# Varying a nanobody against thioredoxin

The nanobody covered a surface of thioredoxin from Pseudomonadota where loops met helices, presenting hydrophobic side chains beside backbone groups available for hydrogen bonding. Every structure and binding outcome described here was computed rather than measured.

Target sequence: MADEIVLHVTEANYEDTVVKCDKPVLLAIGAPWCIDCKRIEPMFMEYAQKYHDKIQFAHCDFDTEAGLNTKFRVRHIPTLLLIRKGEILDTLVEPKKVEAFDEFVQKALKEI

Starting nanobody: EVQLVESGGGVVQPGGSLRLSCAASGFTLSLSANYWYRQAAGIERELIASILIDGTIRYVDSVKGRFTISRDNSENTMYLQMNSLRAEDTGLYYCAAMVPDGGPGELYWGQGTLVTVSS

This is the structural model for those sequences.
């Protein structure tokens, strides 16, 4: 991921970066070999730049963090999780259209 | 059709060894991320070992130094060599693979093979 606006989440830092976060967290789970994951990346980054003050955007590599992603019951990538105070509030599996992603971000904005 | 089939489970005394196999069909195992999980009765499945797509191997602490994950690409088969087995290693062992599917990735599971460690 590009920089500090999008956090890199691992099993080691999950508690401090996601659970203890004061903002809604939009966590993208993917892998560098996943073509659909790469396809949504420009839109994800655009929204992260726009909304970073209100939503913590984050990325988790499914391959390296498989233990954490098993806990989330992720069976498909890309998968987006909306998390607030450690609770998964919603999941968006394999977003096909920008409208679905936009709606998911608007939902996150309501959880500020 | 994507399939994963585990074999090699059985009953063994503490301190013994077993080698599990996971035969893959319908996809190339070396082009996916590969995992071994186990499940004791009444407990959620836990990841114990993995081979990432780049070949990196990881283990959880409870099996480090006792279990070895490996892959034979010519046979499209993954293995778990389990040494110094303990009663707490008893459970159903599953292999899994996160398989690229043109665009997304999808996680597939085997049926499981039972390992019983008892004195």
């Amino acid at each position: 991921m590009a920089d500090e606006i999008v956090l890199h989440v691992t099993e080691a830092n999950y508690e401090d970066t996601v659970v203890k976060c004061d903002k809604p967290v939009l966590l993208a789970i993917g892998a560098p070999w996943c073509i659909d994951c790469k396809r949504i990346e420009p839109m994800f980054m655009e929204y992260a730049q726009k909304y970073h003050d209100k939503i913590q955007f984050a990325h988790c590599d499914f391959d390296t963090e498989a233990g954490l992603n098993t806990k989330f019951r992720v069976r498909h990538i890309p998968t987006l999780l909306l998390i607030r105070k450690g609770e998964i509030l919603d999941t968006l599996v394999e977003p096909k259209k920008v409208e679905a992603f936009d709606e998911f971000v608007q939902k996150a904005l309501k959880e500020i | 059709e994507v399939q994963l089939v585990e074999s090699g489970g059985g009953v063994v005394q503490p301190g013994g060894s077993l080698r599990l196999s996971c035969a893959a069909s319908g996809f190339t195992l070396s082009l996916s991320a590969n995992y071994w999980y186990r499940q004791a009765a009444g407990i959620e499945r836990e990841l114990i070992a993995s081979i990432l797509i780049d070949g990196t191997i990881r283990y959880v602490d409870s099996v480090k130094g006792r279990f070895t994950i490996s892959r034979d690409n010519s046979e499209n088969t993954m293995y778990l060599q389990m040494n110094s087995l303990r009663a707490e290693d008893t459970g159903l062992y599953y292999c899994a693979a996160m398989v690229p599917d043109g665009g997304p990735g999808e996680l597939y599971w085997g049926q499981g093979t039972l390992v019983t460690v008892s004195s």

Numbering runs sequentially along each chain, without an antibody scheme. Of the binder's three complementarity-determining regions (CDRs), CDR3 lay against target Trp33, Phe62 and Ile77, while CDR1, CDR2 and part of the framework covered the helical stretch from target Phe62 to Thr70. Each variant was made from the best design so far, called the template.

## Variant 1: P104Q and G105D

The interface after P104Q and G105D was predicted to be far less stable. In the template's CDR3, Pro104 rested against target Glu94, and Gly105 shared a backbone hydrogen bond with target Ile77. The variant could not be placed reliably. Proline and glycine have unusual backbone preferences, so either replacement may have distorted the loop.

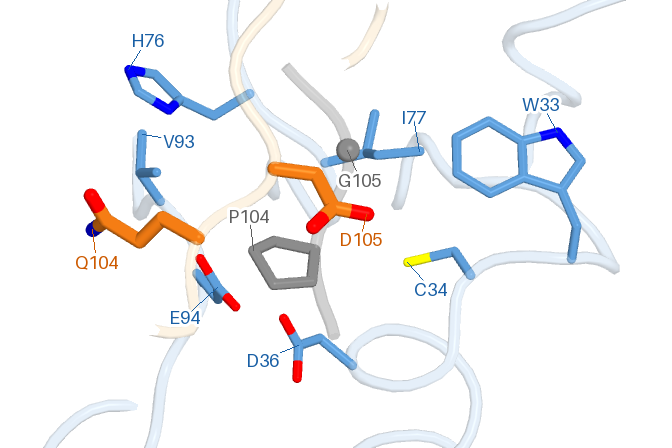
P104Q and G105D are shown with old side chains in gray, new ones in orange, and target residues, including Ile77 and Glu94, in blue. In every panel, a dashed line is a polar contact in that particular model; a bond that most other predictions lack is treated as absent in the text.

## Variant 2: Y35M

The binder was changed by Y35M, and predicted binding was impaired. Tyr35 in CDR1 had touched target Phe62 and Ala66. Flexible methionine may have substituted poorly for the flat ring, although no dependable pose emerged to show this.

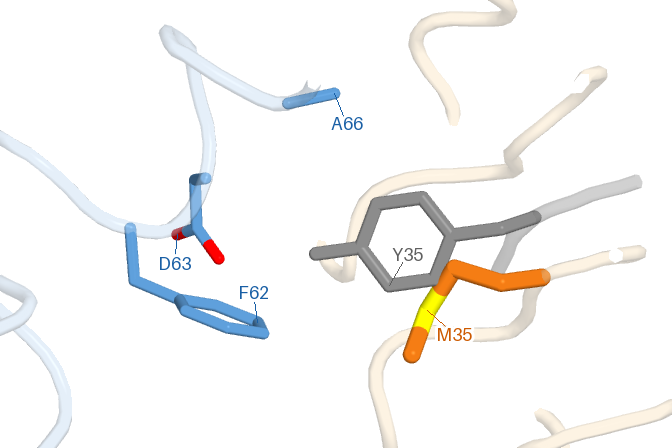
Y35M is shown beside target Phe62, Asp63 and Ala66.

## Variant 3: Y35N and D101R

According to the model, Y35N with D101R likely enhanced binding. Asn35 lost the tyrosine's contact with target Phe62 and only grazed Ala66, while CDR3 position 101 had no steady partner before or after. Elsewhere, binder Ala33 met target Asp63 and binder Glu44 formed a salt bridge with target Arg73, but binder Leu52, Ile53 and Leu107 each lost packing. Neither change could be credited alone, and both entered the template.

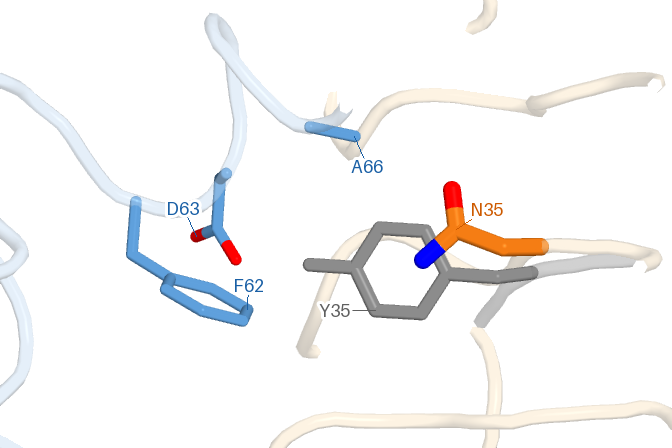
Y35N is shown with target Phe62, Asp63 and Ala66.

## Variant 4: A33D and G105M

After A33D and G105M, the modelled interface was much less stable. No trustworthy pose was found. Aspartate in CDR1 may have been repelled by target Asp63, which Ala33 had touched, and methionine may have crowded the backbone bond between Gly105 and target Ile77.

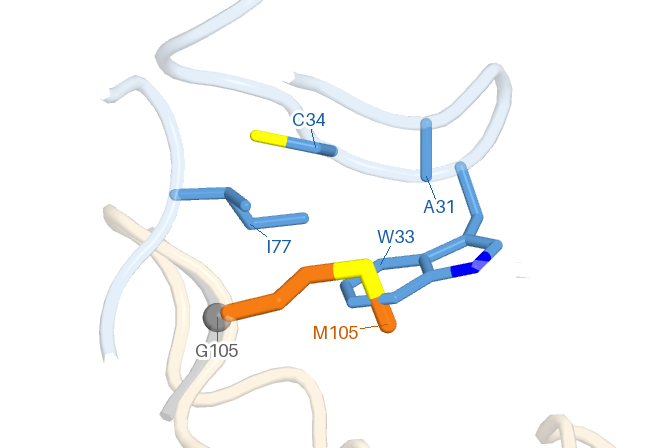
G105M is shown near target Trp33 and Ile77, with the variant laid onto the template's pose.

## Variant 5: L52I and R58S

The changes L52I and R58S greatly impaired predicted binding. In CDR2, Leu52 had touched target Thr64, and Ile52 also reached Asp63 and Ala66. Ser58 gave up the arginine's hydrogen bond to the backbone of target Thr64, instead touching Ala66 and bonding to Thr70. The new contacts did not readily explain so large a decline.

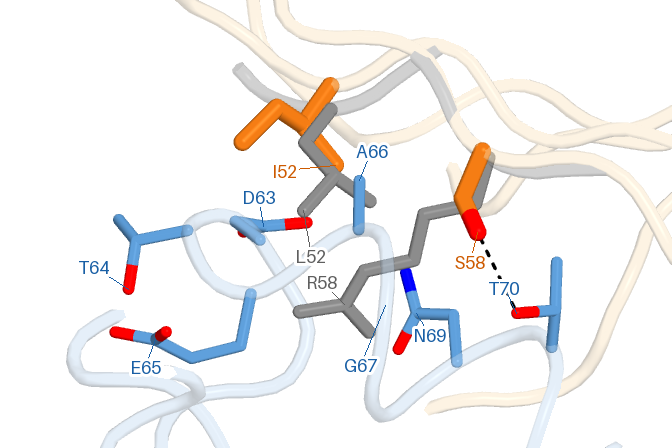
L52I and R58S are shown near target Thr64, Ala66 and Thr70, with the old binder laid onto the new pose.

## Variant 6: P104G

The model indicated that P104G likely enhanced binding greatly. Proline's contact with target Glu94 gave way to a hydrogen bond from the Gly104 backbone to target Asp36. Binder Leu47, Ile53 and Leu107 also gained packing against target Gly67, Trp33 and Phe62, respectively. Glycine has the backbone NH that proline lacks, and its flexibility probably let CDR3 settle. This variant became the template.

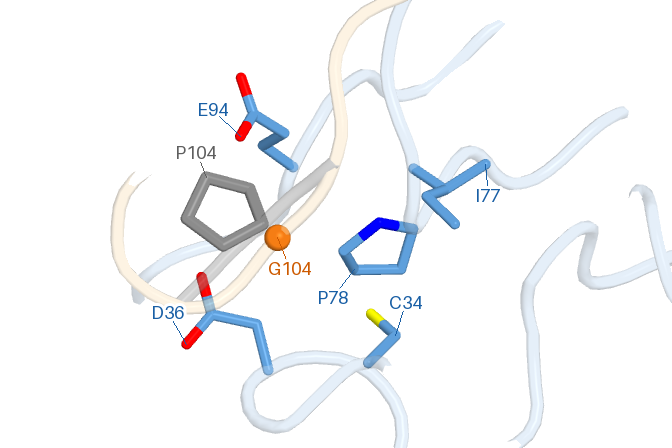
P104G is shown among target Asp36, Ile77 and Glu94.

## Variant 7: N35Y and G103A

The interface after N35Y and G103A was predicted to be more stable. Where Asn35 had only grazed target Ala66, tyrosine packed against Phe62 and Ala66 and hydrogen-bonded to the Asp63 backbone. In CDR3, Ala103 kept glycine's backbone bonds with target Ile35 and Asp36 and added packing against both. Either gain may have outweighed the loss of the Leu52 packing and the Gly104 hydrogen bond in the binder. Both changes were carried forward.

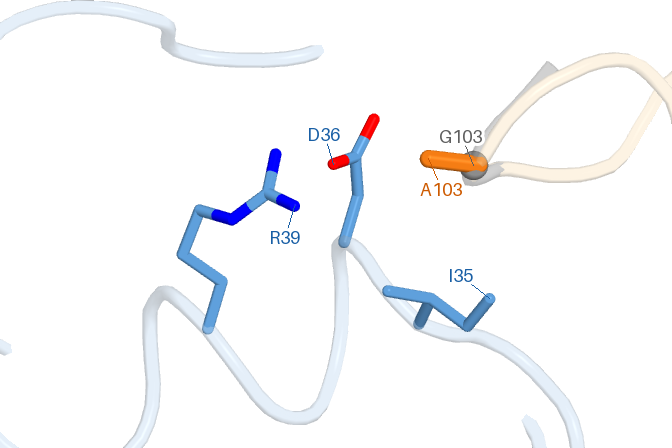
G103A is shown beside target Ile35, Asp36 and Arg39.

## Variant 8: A33S and M98F

The binder received A33S and M98F, and a large predicted impairment followed. Ser33 hydrogen-bonded to target Asp63, where alanine had packed. Phe98 in CDR3 touched target Trp33, Phe62 and Ile77, as methionine had, but the backbone of binder Arg45 lost its bond to target Thr70. The rigid ring may have fitted this hydrophobic patch poorly, though its effect was not isolated.

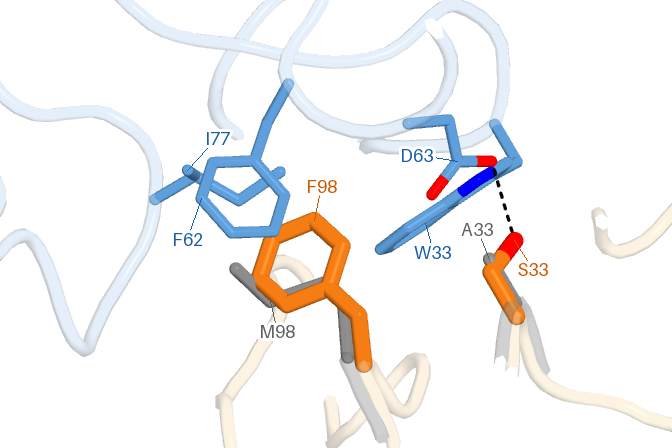
A33S and M98F are shown with target Trp33, Phe62, Asp63 and Ile77.

## Variant 9: Y35N and R58H

By the model's account, Y35N with R58H likely diminished binding. Asn35 kept only a faint contact with target Ala66, and His58 lost the arginine's bond to the target Thr64 backbone. Y35N had earlier been part of a favorable pair, so the accompanying change or the different template probably mattered.

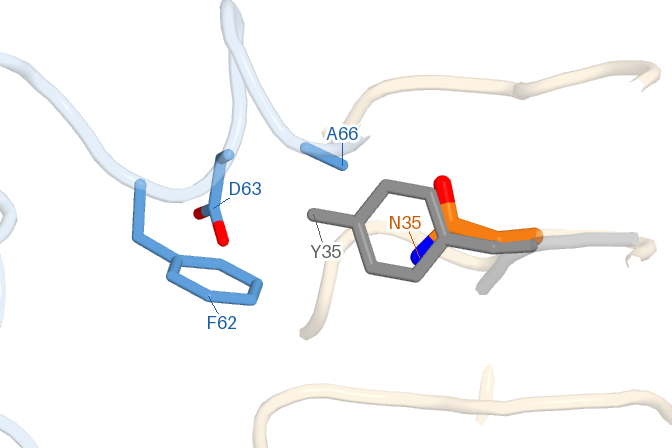
Y35N is shown near target Phe62, Asp63 and Ala66.

## Variant 10: M98A and G105A

With M98A and G105A, the computed interface was far less stable. The pose was too uncertain to assign contacts. Ala98 was probably too short to span target Trp33, Phe62 and Ile77, while Ala105 may have strained the backbone pairing with target Ile77.

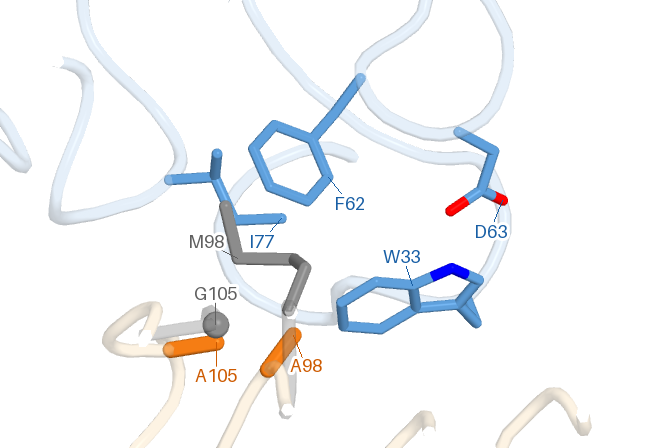
M98A and G105A are shown with target Trp33, Phe62 and Ile77.

## Variant 11: G104S and G105A

The binder was changed by G104S and G105A, and predicted binding declined. Gly104 had only brushed the target, whereas Ser104 hydrogen-bonded to target Glu94. Ala105 kept the backbone bond with target Ile77 and added packing against Trp33 and Ile77. However, binder Ala33 and Tyr35 lost their contacts with target Asp63, suggesting that extra bulk in CDR3 shifted the rest of the interface.

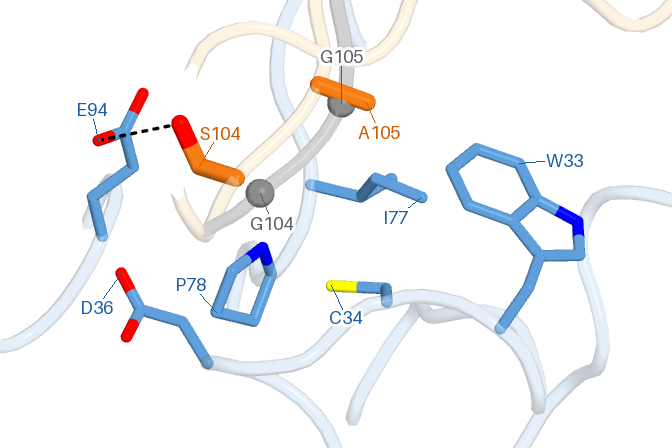
G104S and G105A are shown near target Trp33, Ile77 and Glu94.

## Variant 12: M98R and L107W

In the model, M98R with L107W likely diminished binding severely. No reliable pose remained. Arginine would have brought charge into the hydrophobic site of Met98. Tryptophan may have been too bulky to replace CDR3 Leu107, which lay against target Phe62 and Arg75 and paired with the Arg75 backbone.

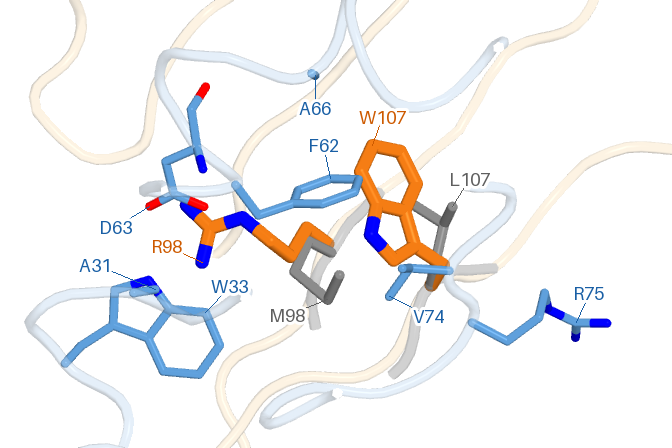
M98R and L107W are shown near target Trp33, Phe62 and Arg75, with the variant laid onto the template's pose.

## Variant 13: Y35K and E106N

The interface after Y35K and E106N was expected to be much less stable. Lys35 touched target Ala66 but lost Phe62 and the Asp63 backbone bond. In CDR3, Asn106 hydrogen-bonded to target His76, where glutamate had packed. Exchanging a ring for a charge beside target Phe62 was a plausible cost, though either change could have contributed.

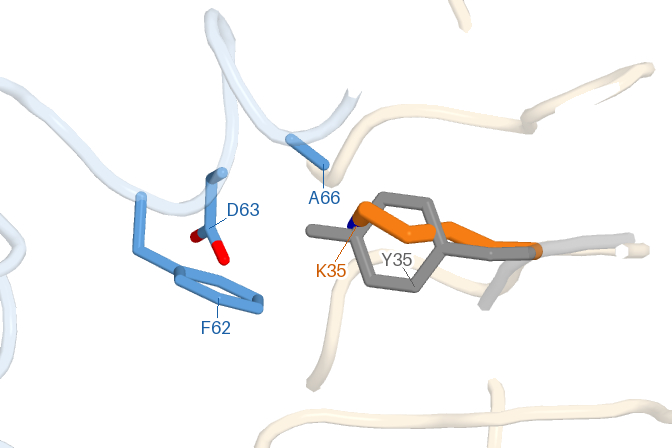
Y35K is shown beside target Phe62, Asp63 and Ala66.

## Variant 14: Y35L

The single change Y35L impaired predicted binding. Leucine still touched target Phe62 and Ala66, but the hydrogen bond to the Asp63 backbone disappeared, as did the packing of binder Ala33. Hydrophobicity alone apparently could not replace tyrosine's ring and hydroxyl.

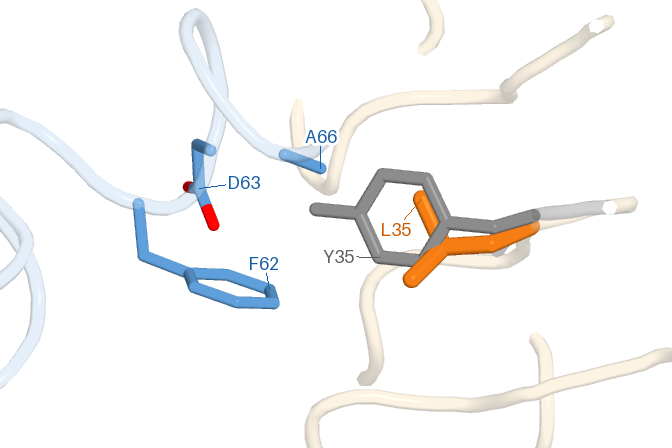
Y35L is shown with target Phe62, Asp63 and Ala66.

## Variant 15: Y35M and L52S

The model suggested that Y35M with L52S greatly diminished binding. Of the tyrosine's partners, Met35 kept only target Phe62. Leu52 had brushed target Asp63 and Thr64, whereas serine brushed only Asp63. Binder Ala33, Glu44 and Arg45 also lost contacts, consistent with a looser fit along the helical stretch.

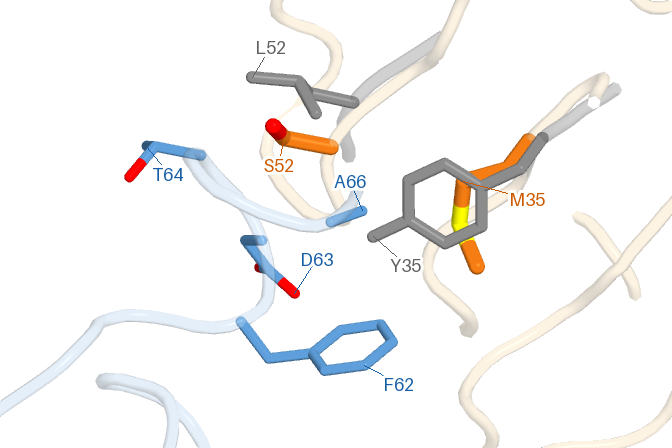
Y35M and L52S are shown near target Phe62, Asp63, Thr64 and Ala66.

## Variant 16: L52N

After L52N, the modelled interface was less stable. Asn52 packed against target Asp63, which leucine had only grazed, while binder Ala33 and Tyr35 lost their contacts with that residue. The polar side chain may have displaced more useful interactions.

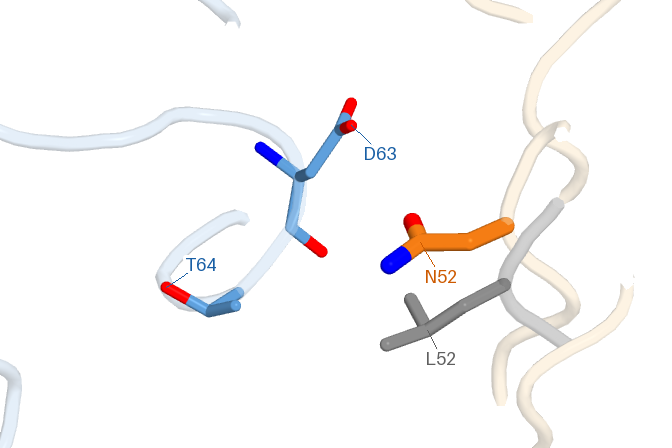
L52N is shown beside target Asp63 and Thr64.

## Variant 17: M98I and E106Q

The binder received M98I and E106Q, and predicted binding fell sharply. Gln106 preserved the contact with target His76. Ile98 kept target Trp33 and Phe62 but lost Ile77, perhaps because its branched side chain lacked methionine's reach. Removing the charge of binder Glu106 may also have mattered.

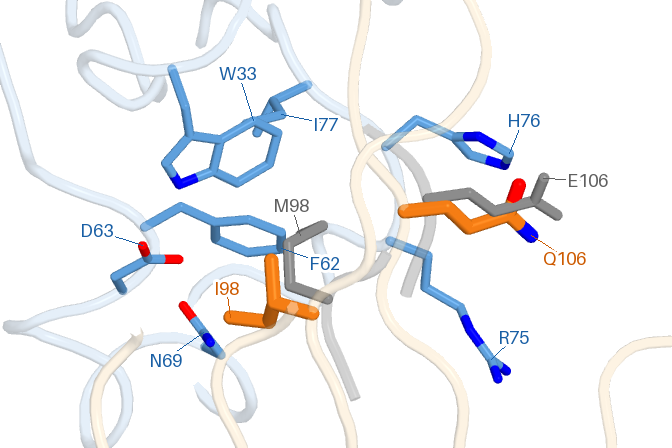
M98I and E106Q are shown with target Trp33, Phe62, His76 and Ile77.

## Variant 18: M98L and G105I

According to the model, M98L with G105I likely weakened binding greatly. The variant had no convincing placement. Leucine may have fitted the hydrophobic site of Met98 poorly, and isoleucine may have obstructed the backbone approach that Gly105 had made to target Ile77.

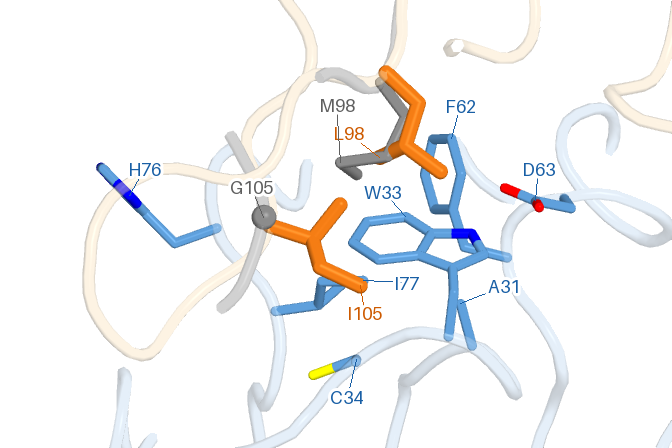
M98L and G105I are shown near target Trp33, Phe62 and Ile77, with the variant laid onto the template's pose.

## The resulting design

Variant 7 remained the template and ranked best overall, with a confidently modelled interface and far better predicted binding than the start. It carried D101R, G103A and P104G, with position 35 returned to tyrosine.

Final nanobody: EVQLVESGGGVVQPGGSLRLSCAASGFTLSLSANYWYRQAAGIERELIASILIDGTIRYVDSVKGRFTISRDNSENTMYLQMNSLRAEDTGLYYCAAMVPRGAGGELYWGQGTLVTVSS

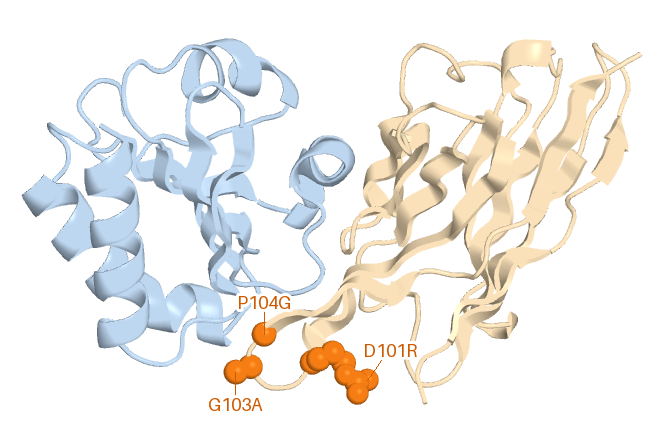
The final complex is shown with the target in pale blue, the binder in pale orange, and side chains differing from the start as orange spheres.

## What this target wants from a binder

The predictions favored a long, flexible hydrophobic side chain, Met98, across target Trp33, Phe62 and Ile77. Every replacement fared far worse, though each came with a second change. Nearby, they favored small residues, Ala103, Gly104 and Gly105, in a loop that bonded to the backbone of target Ile35, Asp36 and Ile77. Only the benefit of Gly104 was isolated. Binder Leu107 extended this pairing to target Arg75.

Along the helical stretch, the favored binder used Tyr35 to combine aromatic packing with a hydrogen bond, and kept small Ala33, nonpolar Leu52 and the long Arg58 that reached the target Thr64 backbone. The predictions argued against leucine or methionine at binder position 35, asparagine at 52 and, from paired changes only, anything larger than glycine at 105. They also disfavored variants that gained a local contact while losing the hold of binder Ala33 and Tyr35 on target Asp63.